Interviewer: What is the target, and where does the binder sit on it?

Designer: It is a lipocalin/cytosolic fatty-acid binding domain-containing protein from Verrucomicrobiota, possibly just one domain of it. The site is a largely hydrophobic stretch of helices and loops beside the strands. Every structure and binding outcome here comes from computation, with nothing measured.

Interviewer: The target sequence is MKSLPTVPKVDVPRYMGKWHEVARLPMFFQRGCVQSTAEYGLKPDGTVSVTNRCQKNGRPKQVRGTATVVDAKTNAVLEVRFNEWFSVFIPRAKKGNYFIVWLAPDYSAAAVGTPNRKCLWVLARQPALPVSTYRKIVEHCRKLGFPVEKLIVEQVQER

The starting design, a 65-residue minibinder, is DDLSEEEIAKGERYMREGKKAAKAFKKKAKRARRRGESVEELLKAFRAEYKEMSEDLTKPASHMV

Here is the predicted structure of the unmutated complex.
């Protein structure tokens, strides 16, 4: 698998805050999740707090974790680990597992993927994303080798 | 909803078996810490014992929500 190029530079404080998931590739742990969000906060020790939420079968679900920046040149590669049972099975991802592959200049939208191209999330500051922006993101991710035809799309607006 | 029946069944097995194994490992690791024994070596052996599950759970890399 080829390395996964990212955006050249991310302003970490500006990237923090709440993101709505507009689309994702299928994955077991998110099966049945709707209205998914990710919230990131910069901690005093320089690490990032992570809170992911969704609604599943009408019930709120939440996981918490921590992220660290692993590529100081770009700030676009992080290692995310969650406070969950499955983490004991997963070795540290020293080269990162959270790659910011697309980011709007105003930080209104982003795409995040994994190096093996099996996971991809399209994120937006608003619950919905203009279709023109979504199409740009999808084409970019297709060129990077993601199976974008399998994306599960939740909130894309025609205007 | 676009996962195959095989992928769903595998995920359900991992949820069931993995939670039990992780709970048992956490007990072992707590005991090892009290004794000053290597948790890192225990973790290495655990992942080798559950090699297929460890590799499969690592491949999605992030388990966002």
């Amino acid at each position: 698998m080829k390395s996964l190029p990212t955006v050249p530079k991310v302003d970490v404080p500006r990237y923090m805050g709440k993101w709505h998931e507009v689309a994702r590739l299928p994955m077991f742990f998110q099966r049945g999740c709707v209205q998914s969000t990710a919230e990131y906060g910069l901690k005093p020790d320089g690490t990032v707090s992570v809170t992911n939420r969704c609604q599943k079968n009408g019930r709120p679900k939440q996981v918490r974790g921590t992220a660290t920046v692993v590529d100081a040149k770009t700030n676009a590669v992080l290692e995310v680990r969650f406070n969950e049972w499955f983490s004991v099975f997963i070795p540290r991802a020293k080269k990162g597992n959270y790659f910011i592959v697309w980011l709007a200049p105003d930080y209104s939208a982003a795409a995040v993927g994994t190096p093996n191209r099996k996971c991809l999330w399209v994120l937006a500051r608003q619950p919905a994303l203009p279709v023109s922006t979504y199409r740009k993101i999808v084409e970019h991710c297709r060129k990077l080798g993601f199976p974008v035809e399998k994306l599960i799309v939740e909130q894309v607006q025609e205007r | 909803d676009d996962l195959s029946e095989e992928e769903i069944a595998k995920g359900e097995r991992y949820m069931r078996e993995g939670k039990k194994a992780a709970k048992a490992f956490k007990k072992k690791a707590k005991r090892a810490r009290r004794r000053g024994e290597s948790v890192e070596e225990l973790l290495k052996a655990f992942r080798a014992e559950y090699k297929e599950m460890s590799e499969d759970l690592t491949k999605p890399a992030s388990h966002m929500v």

Explain what F46L, in the binder's second helix, does to binding.

Designer: It is predicted to enhance binding. Leu46 rests against the target's Val88 and Phe89 just as Phe46 does, so the contacts don't explain the gain. This mutant becomes the parent sequence, the best so far, on which further mutations are made and compared.

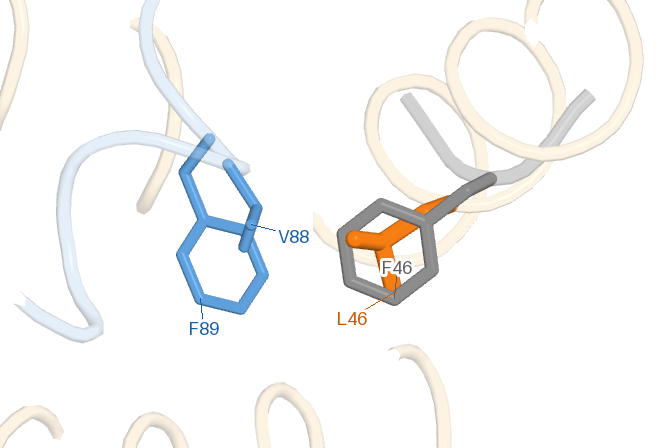
F46L beside the target's Val88 and Phe89, with the old side chain gray, the new one orange and target residues blue. The close-ups each come from a single predicted structure, whose polar contacts are dashed; the text follows the consensus of the predictions, so the two can differ.

Interviewer: Is H63F, in the binder's tail, likely to hurt the interaction?

Designer: No, the predicted interaction stays about the same. His63 touches the target's Trp121, and Phe63 adds its Ala38 and Leu123, while binder Asp1 loses a salt bridge to target Arg24. These changes may offset each other. The parent sequence stays.

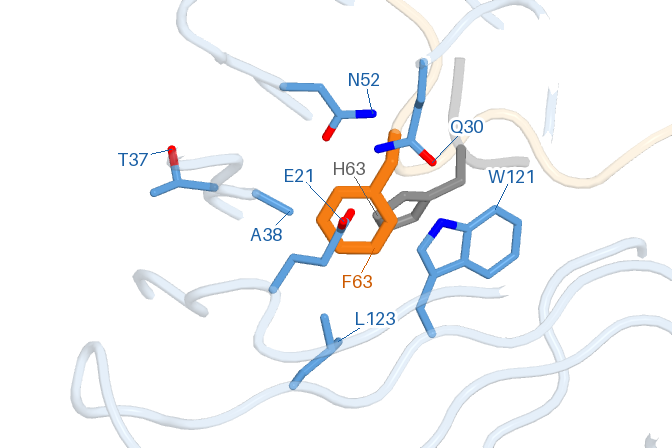
H63F among target residues including Ala38, Trp121 and Leu123.

Interviewer: Where does the D2W and L57Y mutant stand against the parent sequence?

Designer: Far behind in the predictions. Near the N-terminus, Trp2 trades a glancing contact with target Pro26 for equally faint ones with Lys150 and Ile152. In the third helix, Tyr57 keeps leucine's target partners Phe29, Phe89 and Ile90 and adds Trp85 and Phe86, but binder Ser62 loses its hydrogen bond to target Asn97. The larger ring may displace the tail, though neither mutation can be blamed alone.

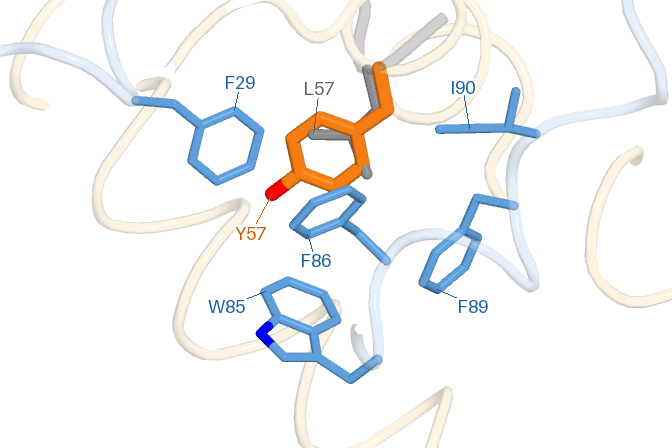
L57Y with the target's Phe29, Trp85, Phe86, Phe89 and Ile90.

Interviewer: What does S54M, also in the third helix, do to binding?

Designer: It sharply impairs predicted binding. Ser54 hydrogen-bonds to the backbone of target Phe89, whereas methionine only leans on that residue. Binder Leu57 and Ala61 also lose contact with target Phe89 and Ile90, respectively, suggesting that the small serine lets this helix sit close.

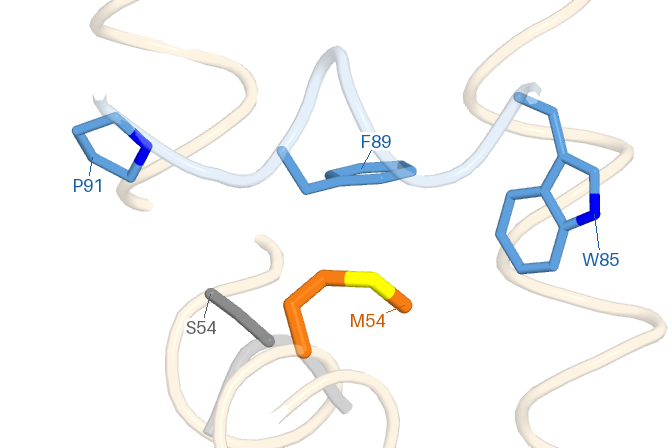
S54M near the target's Trp85, Phe89 and Pro91.

Interviewer: Are S62A and H63F together likely to hurt?

Designer: No, they should actually help, by the predictions. Ala62 gives up serine's hydrogen bond to the target's Asn97 backbone but still touches Val80, Asn97 and Tyr98. Phe63 now reaches beyond target Trp121 to Met27, Val112, Gly113, Thr114, Cys119 and Leu120. Since H63F alone makes little difference, alanine may let the ring settle into this mostly nonpolar pocket, although S62A is untested alone. Both join the parent sequence.

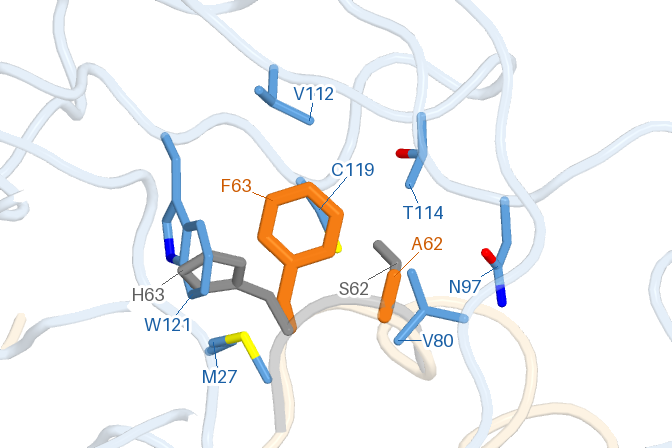
H63F and S62A with target residues including Val80, Asn97, Val112, Cys119 and Trp121.

Interviewer: Where does D2E stand?

Designer: Level with the parent sequence in predicted binding, so it is not kept. Asp2 only grazes target Pro26, and Glu2 has no lasting target contact. There is probably little to lose here.

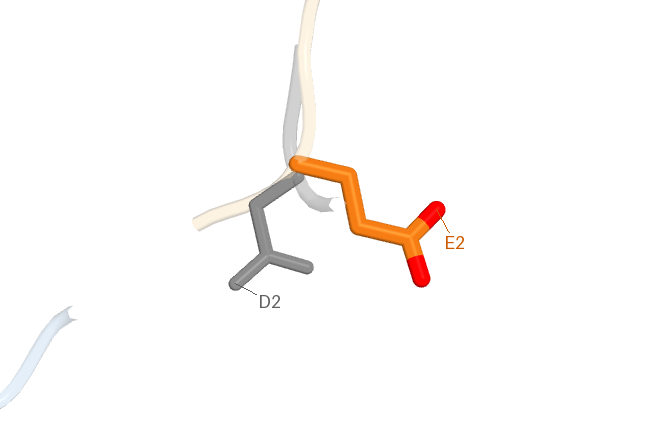
D2E, with no target residue close enough to be drawn.

Interviewer: Explain the effect of F63P.

Designer: It impairs modelled binding. Proline leaves the pocket around target Val112 and Trp121 and touches only Phe82, while binder Ala62 loses target Asn97 and Tyr98. Its short, rigid ring likely cannot fill that space and may redirect the tail.

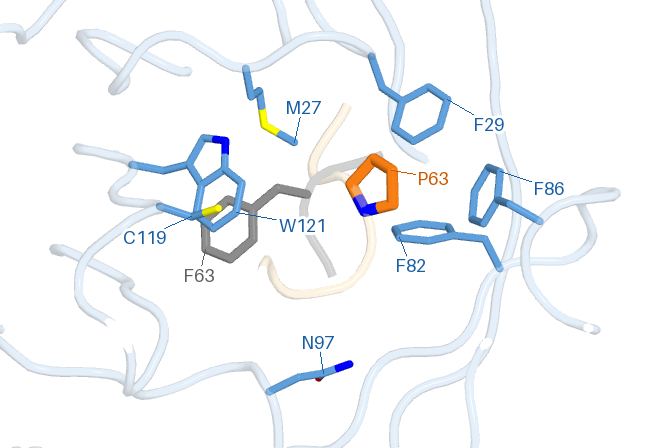
F63P with target residues including Met27, Phe82, Cys119 and Trp121.

Interviewer: Is A61V, at the end of the third helix, likely to hurt?

Designer: Yes, it is predicted to hurt. Ala61 lies against target Ile90, but Val61 meets Asn97 instead. Binder Ala62 loses that asparagine, and Phe63 loses target Met27 and Gly113. The branched side chain seems to push the tail aside, and a new salt bridge from binder Glu12 to target Arg31 does not make up for it.

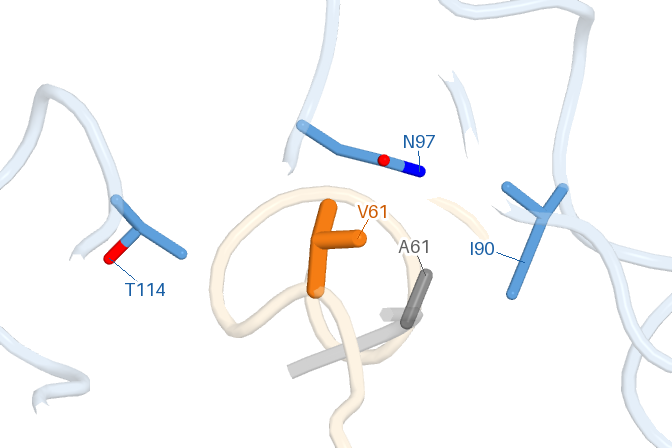
A61V beside the target's Ile90, Asn97 and Thr114.

Interviewer: How does V65N, at the C-terminus, compare with the parent sequence?

Designer: It falls behind in predicted binding. Val65 nestles among the target's Gln30, Cys33, Asn52, Arg53 and Cys54, while asparagine keeps only Gln30 and Cys54. Binder Phe63 also loses part of its pocket, so a nonpolar last residue may help hold the whole tail in place.

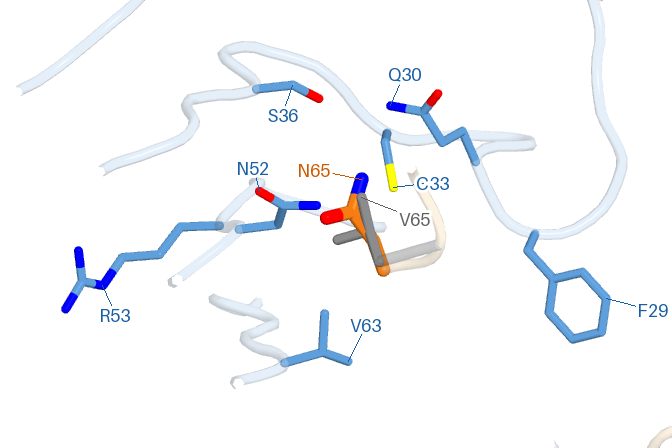
V65N with target residues including Gln30, Cys33, Asn52 and Arg53.

Interviewer: What does P60Y, in the third helix, do?

Designer: It enhances computed binding. Pro60 touches only target Met27, whereas Tyr60 also reaches Phe29 and Cys119. An aromatic ring suits such aromatic and sulfur-containing neighbours, and probably covers surface that proline leaves open. Tyr60 enters the parent sequence.

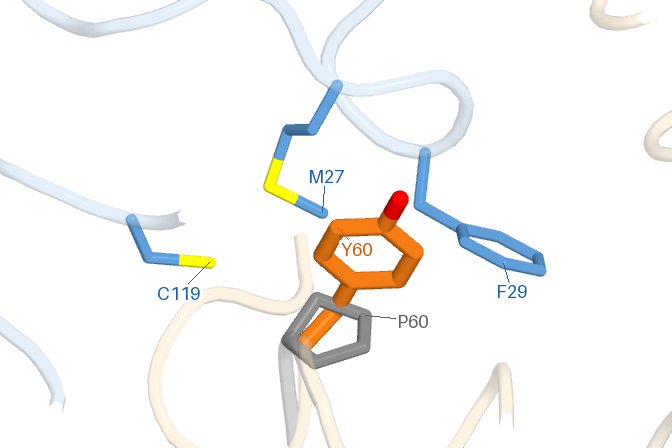
P60Y with the target's Met27, Phe29 and Cys119.

Interviewer: Would D2W with F63L hurt the interaction?

Designer: Yes, the predictions say it likely does. Trp2 keeps target Pro26 and adds Lys150, but Leu63 retains only Trp121 from the phenylalanine's pocket, and binder Ala62 loses target Val80. The emptier pocket is a plausible cause, though this pair cannot separate the mutations.

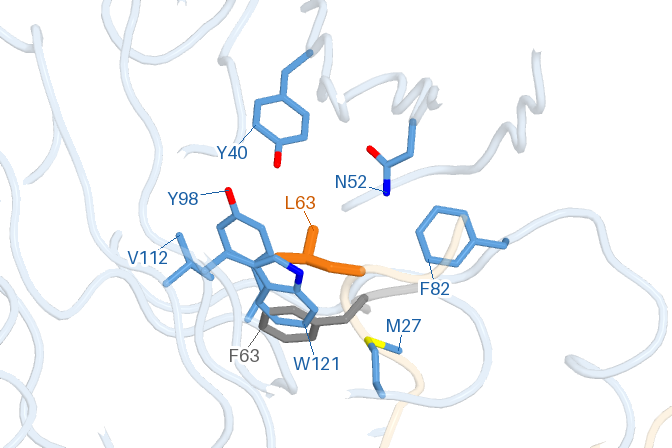
F63L with target residues including Met27, Val112 and Trp121.

Interviewer: Where does A62H stand?

Designer: Behind the parent sequence, as modelled. Histidine hydrogen-bonds to the target's Asn97 backbone and touches Thr114, but gives up alanine's contacts with Val80 and Tyr98. Binder Phe63 loses target Gly113, Thr114 and Leu120, so the extra bulk appears to cost more than the bond earns.

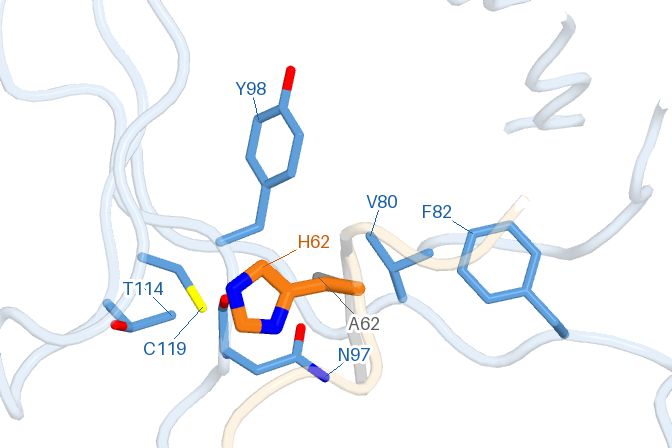
A62H with target residues including Val80, Asn97, Tyr98 and Thr114.

Interviewer: Explain what F63L does on its own.

Designer: It weakens predicted binding, so this mutation needs no help from D2W to do harm. Leucine keeps the target's Cys119 and Trp121 but loses Val112, Gly113, Thr114 and Leu120. Being hydrophobic is apparently not enough, and the pocket seems to prefer phenylalanine's broad, flat ring.

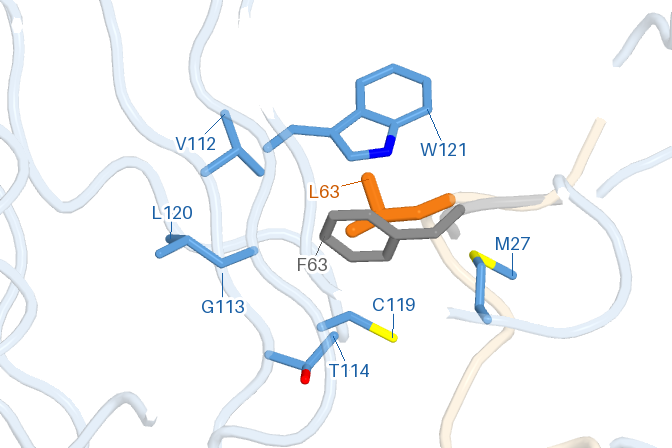
F63L with target residues including Val112, Thr114, Cys119, Leu120 and Trp121.

Interviewer: Is S54F likely to hurt?

Designer: Yes, badly, according to the predictions. Phe54 touches target Phe89 and Pro91 but lacks serine's hydrogen bond to the Phe89 backbone. Binder Arg47 and Thr58 lose contact with target Phe89 and Ile90, respectively. As with methionine, the lost bond and the added bulk could both matter.

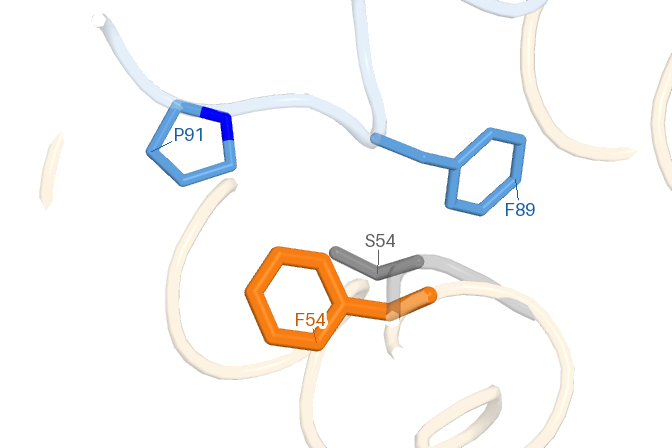
S54F beside the target's Phe89 and Pro91.

Interviewer: Where does G11Q, in the first helix, stand?

Designer: About level in the predictions, so the parent sequence stays. Gly11 hardly reaches target Phe28, while glutamine hydrogen-bonds to its backbone and touches both it and Phe29. Binder Lys10 and Tyr14 gain contact with Phe28 as Glu12 and Met15 lose it, which looks like an even exchange.

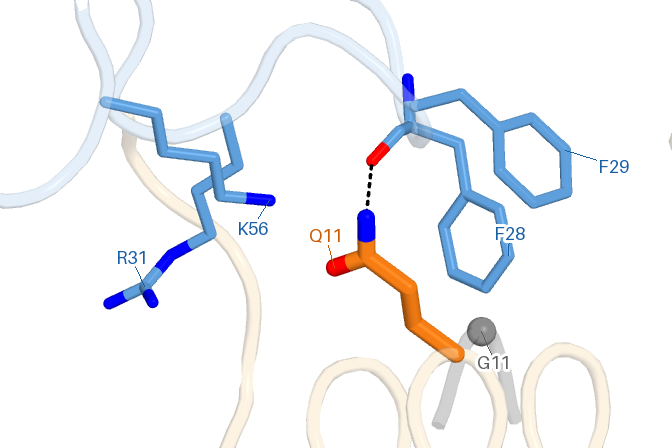
G11Q with target residues including Phe28, Phe29 and Arg31.

Interviewer: What does its neighbour E12L do to binding?

Designer: It leaves predicted binding essentially unchanged and is not kept. Glutamate and leucine both lie against target Phe28, which suggests that charge matters little at this position.

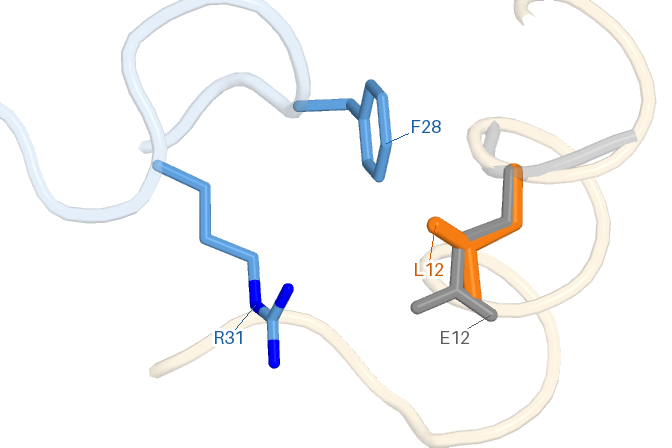
E12L near the target's Phe28 and Arg31.

Interviewer: Is A62F likely to hurt?

Designer: Yes, it is expected to weaken binding. Like histidine, phenylalanine keeps target Asn97 and trades Val80 and Tyr98 for Thr114, while binder Phe63 loses target Gly113. Both rings seem too large for the space alanine occupies.

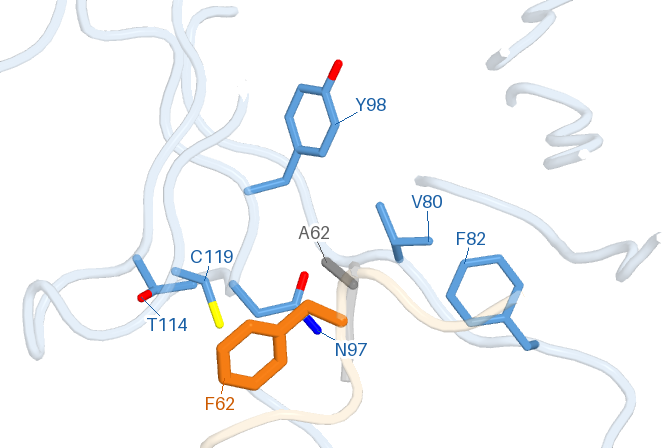
A62F with target residues including Val80, Asn97, Tyr98 and Thr114.

Interviewer: Which design is best overall?

Designer: The one carrying F46L, P60Y, S62A and H63F. It is predicted to bind far better than the starting design, with a confidently modelled interface.

Its sequence is DDLSEEEIAKGERYMREGKKAAKAFKKKAKRARRRGESVEELLKALRAEYKEMSEDLTKYAAFMV

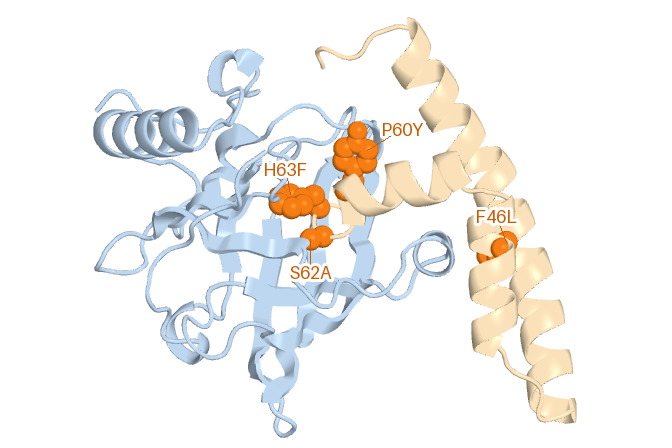
The whole final complex, with the target pale blue, the binder pale orange and the side chains that differ from the start as orange spheres.

Interviewer: So what does this target want from a binder?

Designer: The predictions favor nonpolar cover for its exposed hydrophobic residues. Binder Leu46 and Leu57 cover the target stretch from Val88 to Ile90, Met15 meets Phe28, Phe29 and Trp85, and a small Ser54 hydrogen-bonds to the Phe89 backbone. Toward the C-terminus, they favor aromatic Tyr60 against target Met27, Phe29 and Cys119, small alanines at binder positions 61 and 62, Phe63 in the pocket by target Val112 and Trp121, and nonpolar Val65 beside target Cys33 and Cys54.

Binder positions 2, 11 and 12 look more tolerant. The predictions argue against bulk at binder positions 54, 61 and 62, against leucine or proline at 63, and against asparagine at 65. A new contact or hydrogen bond seems worth little if it unseats the neighbouring residues.